# Side-chain replacements in a nanobody against a Streptomyces DUF2283 domain-containing protein

Target, a DUF2283 domain-containing protein from Streptomyces: MHIDYDRENDTAYVSLVAHVADGAAVRQIPVDGVGADAEVFLDVDASGRLLGIEVIGAGGALPVEVLEQASTG

Starting nanobody, numbered sequentially along the chain: EVQLVESGGGLVQPGGSLTLSCAASGFLFRYYLMAWYRQAPGKKRELVAGIDTGGDTYYMDSVKGRFTISRDNAKNSVYLQMNSLRAEDTAVYYCAAIREGYLIPRVYWGQGTLVTVSS

Folding the sequences together gives this model.
């Protein structure tokens, strides 16, 4: 499990697995009520299992210590 | 609820001008590439113009120099100024909000506004 943080665009991705095969993520589920001025999505596979979490507006949605430890690209 | 609401379409003579507007709600507008597409009857929907989150623009060749896309993040709005209109510009124009995403791309579509260029 790892977190990628794009500091320039203030977006983050929480990957639950090290590798996701091309096309394995088939649906996004929007999540309400996380953070301020943020969008959160759950990416799931065909079986409905969670693969990752996409966070738009990450500075308002994730703890600062999480963002500081995230991989930057 | 995500909404994109286009306005400003109508009937105009060749050589005329129109300004299309698209008002967005239900998503964080500033994080999305915004675009105008158009579709004439019996034809595929085609990308007309786009503007990314940094304000960089793209235009299809046939509209370059005649159309100008702009965005106003404070108003959650994108605009298409259309000048020197021609009969071939007749189409339903659609506003789109686009995000590539880490694993899954997202596209939101408006309902469209009709532009008719006719003498």
């Amino acid at each position: 499990m790892h977190i990628d943080y794009d500091r320039e665009n203030d977006t983050a991705y929480v990957s639950l697995v090290a590798h996701v095969a091309d096309g394995a993520a088939v649906r996004q589920i929007p999540v309400d009520g996380v953070g301020a001025d943020a969008e959160v999505f759950l990416d799931v596979d065909a079986s409905g299992r969670l693969l990752g979490i996409e966070v738009i507006g990450a500075g308002g949605a994730l703890p600062v210590e999480v963002l500081e430890q995230a991989s930057t690209g | 609820e995500v909404q994109l609401v286009e306005s400003g379409g109508g009937l105009v003579q060749p050589g005329g001008s129109l300004t299309l507007s698209c008002a967005a709600s239900g998503f964080l507008f500033r994080y999305y590439l915004m675009a105008w597409y158009r579709q004439a009857p019996g034809k595929k929907r085609e990308l007309v113009a786009g503007i990314d989150t940094g304000g960089d623009t793209y235009y299809m060749d046939s509209v370059k120099g005649r159309f100008t896309i702009s965005r106003d993040n404070a108003k959650n709005s994108v605009y298409l100024q259309m000048n020197s209109l021609r009969a071939e510009d007749t189409a339903v124009y659609y506003c789109a909000a686009i995000r590539e995403g880490y694993l899954i791309p997202r596209v939101y579509w408006g309902q469209g506004t009709l532009v008719t260029v006719s003498s």

All structures, and all judgments of whether a replacement strengthened, weakened or preserved binding, were computed rather than measured.

1. Isoleucine in place of Tyr31, in the binder's CDR1 loop, appeared to impair predicted binding. The tyrosine had rested against target Ile56 and Gly57, whereas isoleucine reached only Ile56. Binder Leu28 also traded target Asp37 and Ala38 for Ile56, and binder Arg30 lost its salt bridge to target Asp37, suggesting that the ring helped position the loop. The starting design remained the current lead.

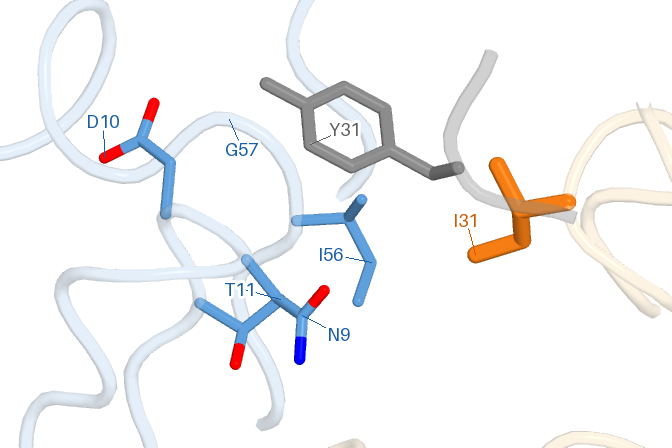
Isoleucine (orange) in place of Tyr31 (gray), with target residues including Thr11, Ile56 and Gly57 in blue. The close-ups each come from a single predicted structure, whose polar contacts are dashed; a bond that most other predictions lack is treated as absent in the text.

2. The variant with valine in place of Arg99, isoleucine in place of Tyr102 and histidine in place of Arg106, all in CDR3, was predicted to bind less tightly than the current lead. The original residues had supplied, respectively, a salt bridge to target Glu54 and hydrogen bonds to target Asp4 and Gln28. Losing these polar links may have mattered, but the variant could not be placed reliably.

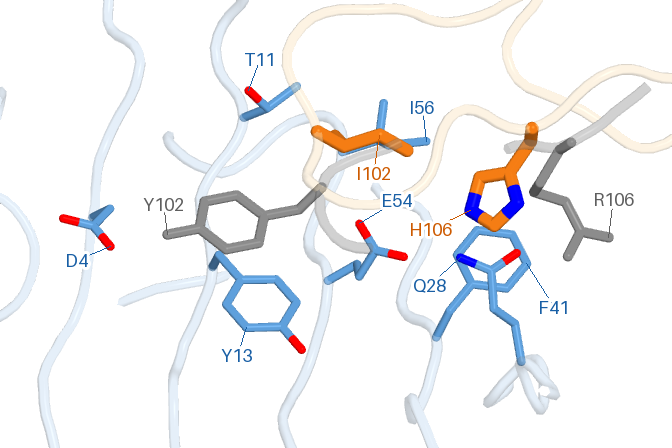
Isoleucine in place of Tyr102 and histidine in place of Arg106, with target Asp4, Tyr13, Gln28 and Phe41.

3. When introduced together, serine in place of Arg30, histidine in place of Tyr31 and glycine in place of Ile104 impaired modelled binding. The new contacts were uncertain. Serine lacks the charge that had paired with target Asp37, and glycine has no side chain to cover target Ala25 through Gln28, so several causes were plausible.

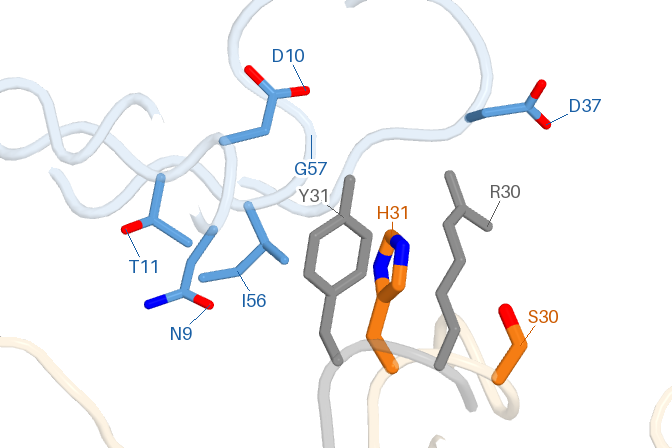
Histidine in place of Tyr31 and serine in place of Arg30, with target Asp37, Ile56 and Gly57.

4. Histidine in place of Phe27, in CDR1, appeared to weaken predicted binding severely. Phenylalanine had only grazed target Glu39, and the variant had no dependable placement, so contacts did not explain the loss. The ring may instead have supported the loop's own shape.

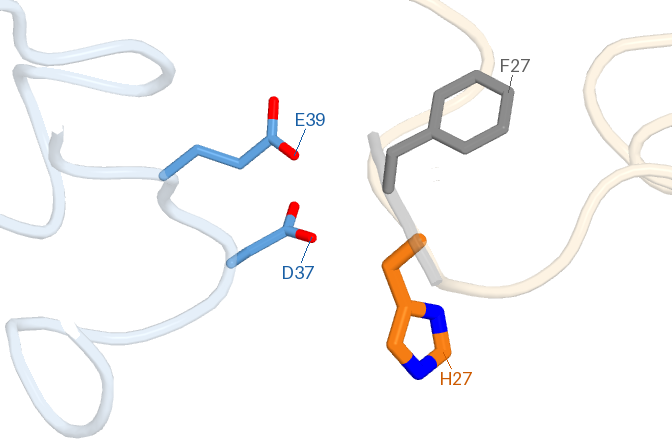
Histidine in place of Phe27, overlaid on the earlier pose, with target Asp37 and Glu39.

5. With glycine in place of Leu28, lysine in place of Tyr102 and asparagine in place of Arg106, the complex was predicted to be far weaker. The old side chains had lain against target Asp37 through Glu39, Tyr13 and Phe41, respectively. No trustworthy arrangement emerged, perhaps because both CDR1 and CDR3 gave up packing surface at once.

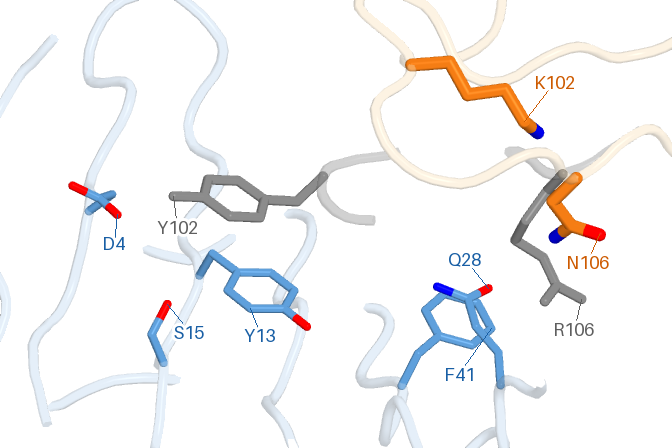
Asparagine in place of Arg106 and lysine in place of Tyr102, overlaid on the earlier pose, with target Asp4, Tyr13, Gln28 and Phe41.

6. Introducing asparagine in place of Leu28, tryptophan in place of Tyr102 and methionine in place of Ile104 lowered computed affinity. Tryptophan lacks the hydroxyl that tyrosine could offer target Asp4, while the other replacements changed the polarity or shape of nonpolar contact residues. With the new geometry unresolved, none could be singled out.

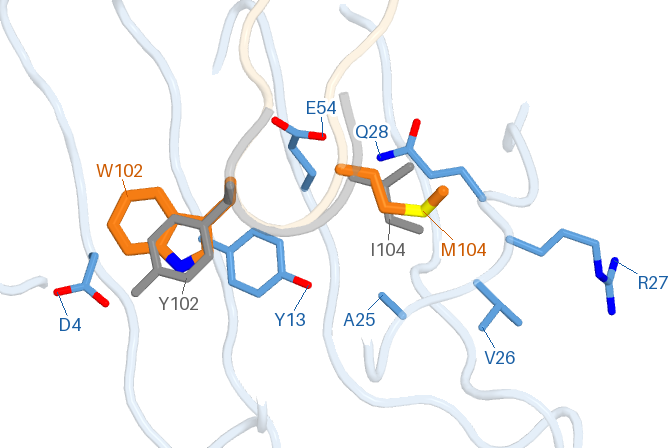
Methionine in place of Ile104 and tryptophan in place of Tyr102, with target Asp4, Tyr13 and Ala25 through Gln28.

7. Leucine in place of Ile104, in CDR3, appeared to improve predicted binding. Leucine covered the same target stretch, Ala25, Val26, Arg27 and Gln28, while binder Leu28 gained contact with target Ile56. Leucine branches one carbon farther from the backbone than isoleucine, which may have eased the fit against this largely strand-forming segment. This variant became the current lead.

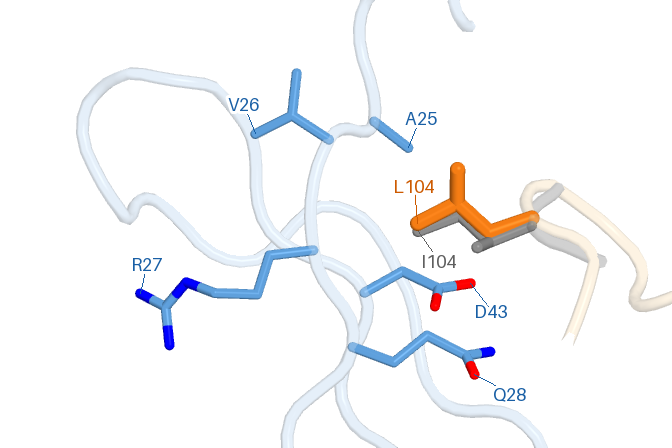
Leucine in place of Ile104, with target Ala25 through Gln28 and Asp43.

8. The variant with glutamate in place of Gly101, in CDR3, was predicted to bind far less tightly than the current lead. Glycine had made only glancing contact with target Glu54. Although the glutamate's position was uncertain, it could have repelled that acid, crowded the site or restricted a bend that glycine allowed.

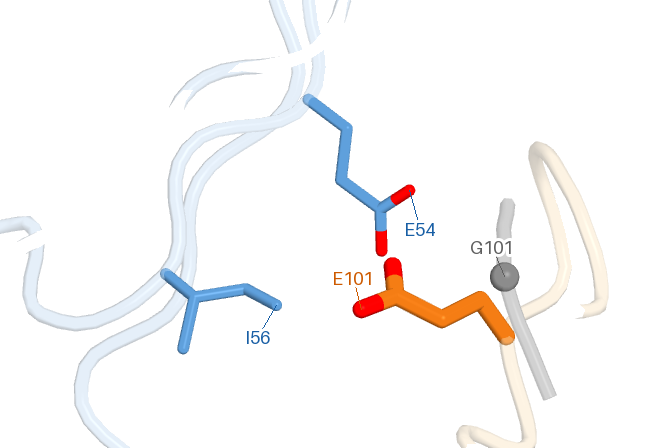
Glutamate in place of Gly101, overlaid on the earlier pose, with target Glu54 and Ile56.

9. When introduced alone, asparagine in place of Leu28 impaired modelled binding. It kept the backbone hydrogen bond and packing with target Glu39 and added a hydrogen bond to the backbone of target Asp37, but lost leucine's packing against target Asp37, Ala38 and Ile56. Among other shifts, binder Arg30 lost its salt bridge. The new polar contact apparently did not repay these losses.

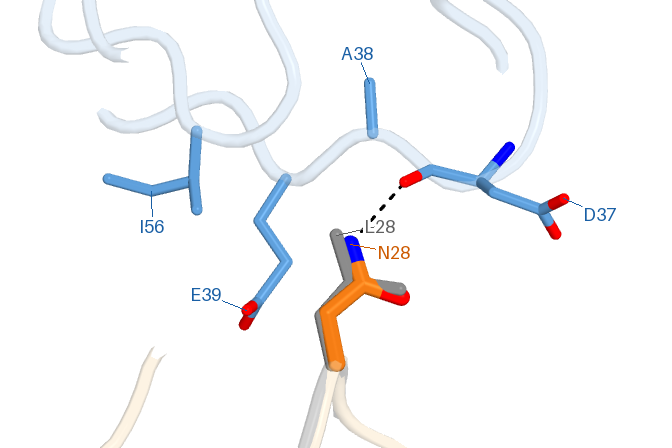
Asparagine in place of Leu28, with target Asp37, Ala38, Glu39 and Ile56.

10. Proline in place of Gly101, isoleucine in place of Leu103 and lysine in place of Leu104 appeared to reduce predicted binding sharply. Binder Leu103 had nestled among target Tyr13, Val20, Ala25 and Asp43. The variant found no convincing fit; a stiffer backbone, altered branching or a charge at a packing position could each have disturbed CDR3.

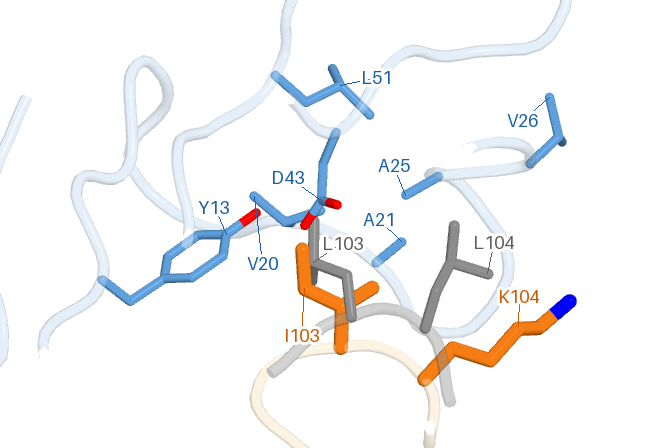
Isoleucine in place of Leu103 and lysine in place of Leu104, with target Tyr13, Val20, Ala25 and Asp43.

11. With aspartate in place of Arg30, arginine in place of Tyr32 and phenylalanine in place of Tyr102, the complex was computed to be much weaker. The tyrosines had donated or accepted hydrogen bonds with target Glu39 and Asp4, respectively, and Arg30 had paired with target Asp37. The new contacts were unknown, but removing hydroxyls and reversing a charge plausibly suited these acidic partners poorly.

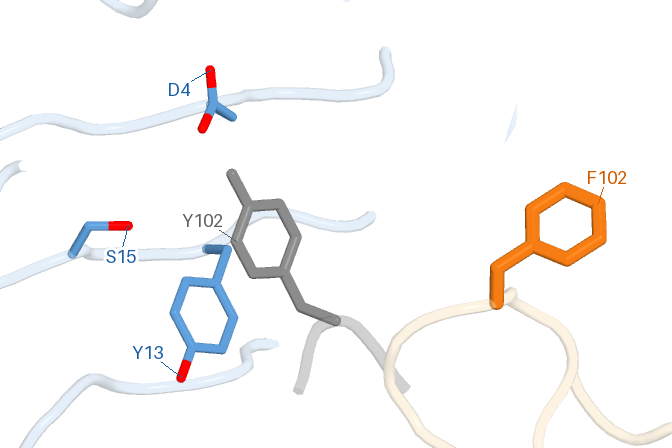
Phenylalanine in place of Tyr102, overlaid on the earlier pose, with target Asp4, Tyr13 and Ser15.

12. Introduced together, aspartate in place of Glu100, isoleucine in place of Leu104 and tyrosine in place of Arg106 greatly impaired predicted binding. Binder Glu100 had no steady partner, but Arg106 had engaged target Gln28 and Phe41 and, in the current lead, formed a salt bridge with target Glu54. Losing that charge while undoing round 7 may have contributed, though the model gave no clear geometry.

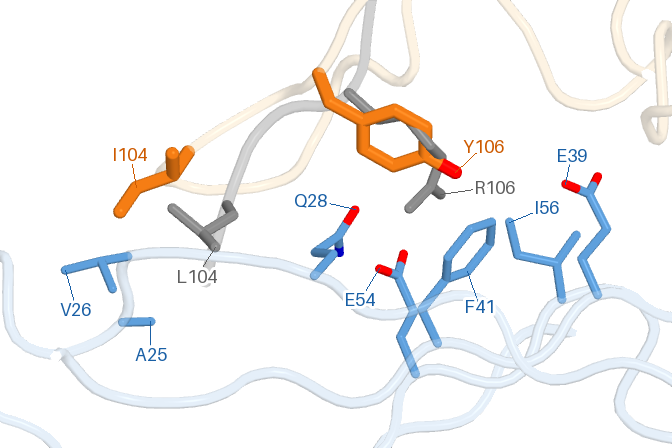
Isoleucine in place of Leu104 and tyrosine in place of Arg106, overlaid on the earlier pose, with target Gln28, Phe41 and Glu54.

13. Leucine in place of Tyr102, isoleucine in place of Leu103 and asparagine in place of Arg106 appeared to cut computed affinity steeply. Binder residues 102 and 103 had both leaned on target Tyr13, and a leucine side chain cannot hydrogen-bond to target Asp4. The variant's placement was too doubtful to show which change mattered.

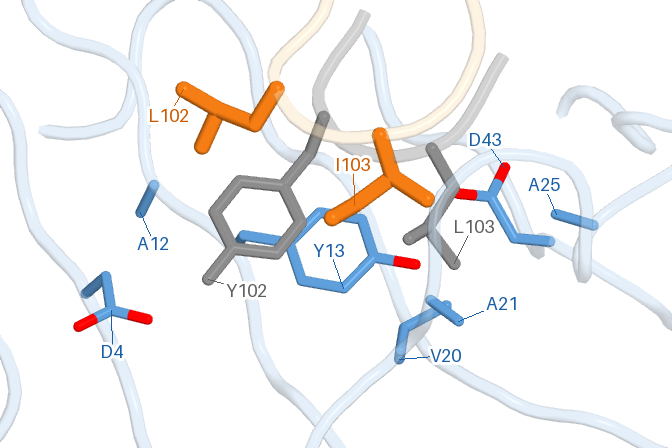
Isoleucine in place of Leu103 and leucine in place of Tyr102, with target Asp4, Tyr13, Val20 and Asp43.

14. The variant with aspartate in place of Leu28 was predicted to bind far less tightly than the current lead. Leucine had sat against target Asp37, Ala38, Glu39 and Ile56. Aspartate could not be located with confidence, but it fared worse than the similarly sized, neutral asparagine of round 9, suggesting charge repulsion on top of lost packing.

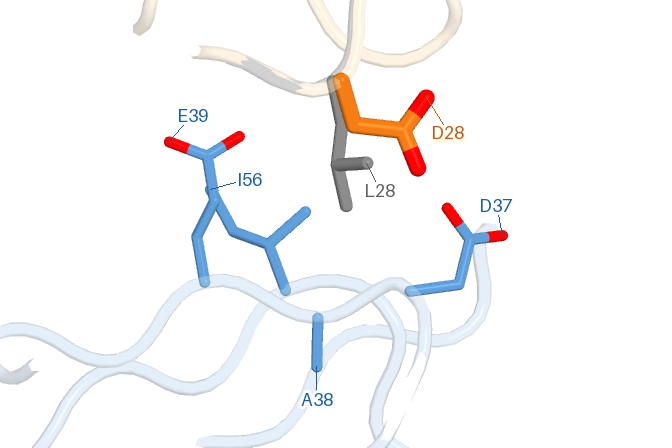
Aspartate in place of Leu28, overlaid on the earlier pose, with target Asp37, Ala38, Glu39 and Ile56.

15. When introduced together, aspartate in place of Tyr58, arginine in place of Tyr102 and glycine in place of Arg106 improved predicted binding. Arg102 formed a salt bridge with target Asp4, stayed against target Tyr13 and made a backbone hydrogen bond to target Glu54. Gly106 gave up nearly all contact, but binder Arg99 took over target Gln28 and Phe41. Position 58, in CDR2, had no steady partner before or after. The new charge pair was a plausible contributor, although no variant isolated it. All three replacements entered the current lead.

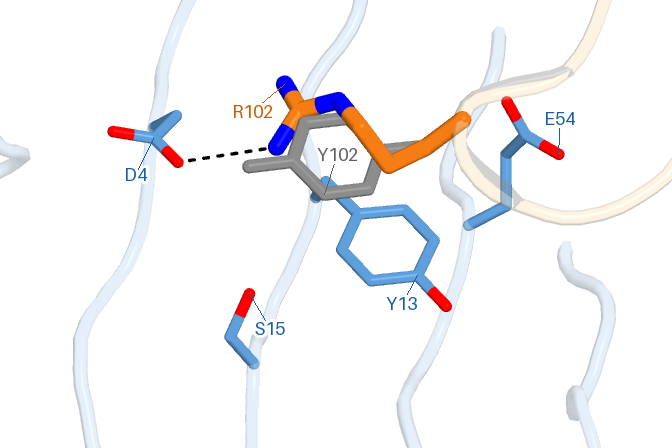
Arginine in place of Tyr102, with target Asp4, Tyr13, Ser15 and Glu54.

16. Valine in place of Tyr32, asparagine in place of Gly101 and aspartate in place of Leu104 appeared to impair modelled binding severely. Valine cannot reproduce tyrosine's hydrogen bond to target Glu39, and aspartate seemed a poor substitute for leucine along target Ala25 through Gln28. Both explanations remained tentative without a reliable structure.

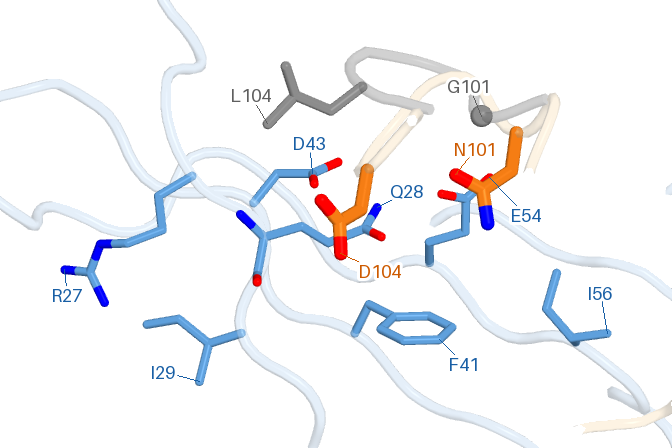
Aspartate in place of Leu104 and asparagine in place of Gly101, overlaid on the earlier pose, with target Arg27, Gln28, Asp43 and Glu54.

17. With arginine in place of Tyr31, threonine in place of Gly101 and isoleucine in place of Leu103, the complex was predicted to be far weaker. In the current lead, binder Tyr31 had hydrogen-bonded to the backbone of target Asn9 and rested against target Thr11 and Ile56. Losing that ring or crowding CDR3 with branches near the backbone might have been responsible, but the new contacts were unresolved.

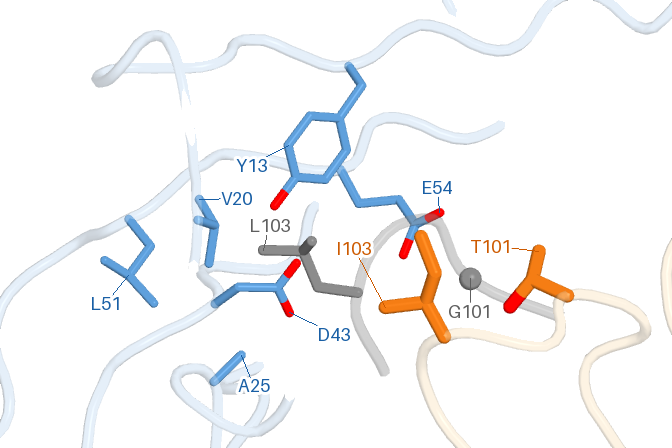
Isoleucine in place of Leu103 and threonine in place of Gly101, overlaid on the earlier pose, with target Tyr13, Val20, Asp43 and Glu54.

18. Introducing asparagine in place of Arg30, glutamate in place of Leu33 and threonine in place of Gly106 improved computed binding. Thr106 hydrogen-bonded to target Gln28 and lay against target Phe41, contacts that binder Arg99 relinquished. Threonine's hydroxyl and methyl groups suit such a pairing of amide and aromatic ring. Arg30 had already lost its salt bridge, and neither CDR1 position held a steady contact before or after, though indirect effects could not be excluded. All three replacements were kept.

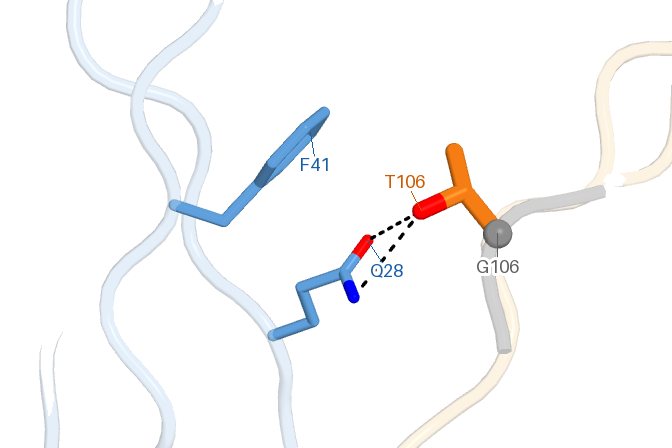
Threonine in place of Gly106, with target Gln28 and Phe41.

The best design overall came from round 18 and carried Asn30, Glu33, Asp58, Arg102, Leu104 and Thr106. It was predicted to bind far better than the starting nanobody, with moderate confidence in the modelled interface.

Final nanobody: EVQLVESGGGLVQPGGSLTLSCAASGFLFNYYEMAWYRQAPGKKRELVAGIDTGGDTDYMDSVKGRFTISRDNAKNSVYLQMNSLRAEDTAVYYCAAIREGRLLPTVYWGQGTLVTVSS

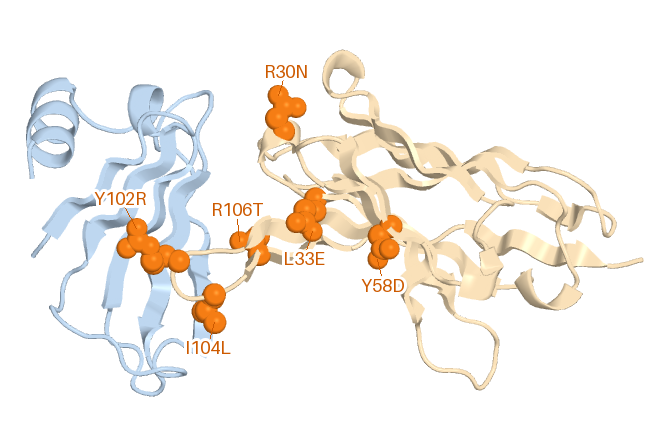
The whole final complex, with the target pale blue, the binder pale orange and side chains that differ from the start as orange spheres.

Against this target, the predictions favored an interface carried by CDR1 and CDR3. In CDR1, that meant nonpolar Leu28 against target Asp37 through Glu39 and Ile56, aromatic Tyr31 against target Thr11 and Ile56, and Tyr32 hydrogen-bonding to target Glu39. In CDR3, it meant positively charged Arg99 and Arg102 facing target Glu54 and Asp4, Leu103 beside target Tyr13 and Val20, and leucine rather than isoleucine at 104 along target Ala25 through Gln28. Target Gln28 and Phe41 stayed engaged in every lead, finally by the small, polar Thr106.

The predictions disfavored asparagine and especially aspartate at binder position 28, histidine at 27, isoleucine at 31 and glutamate at 101. Every variant that altered binder Tyr32, Arg99 or Leu103 also fared worse, but always alongside other replacements, so the case for keeping those residues was less direct.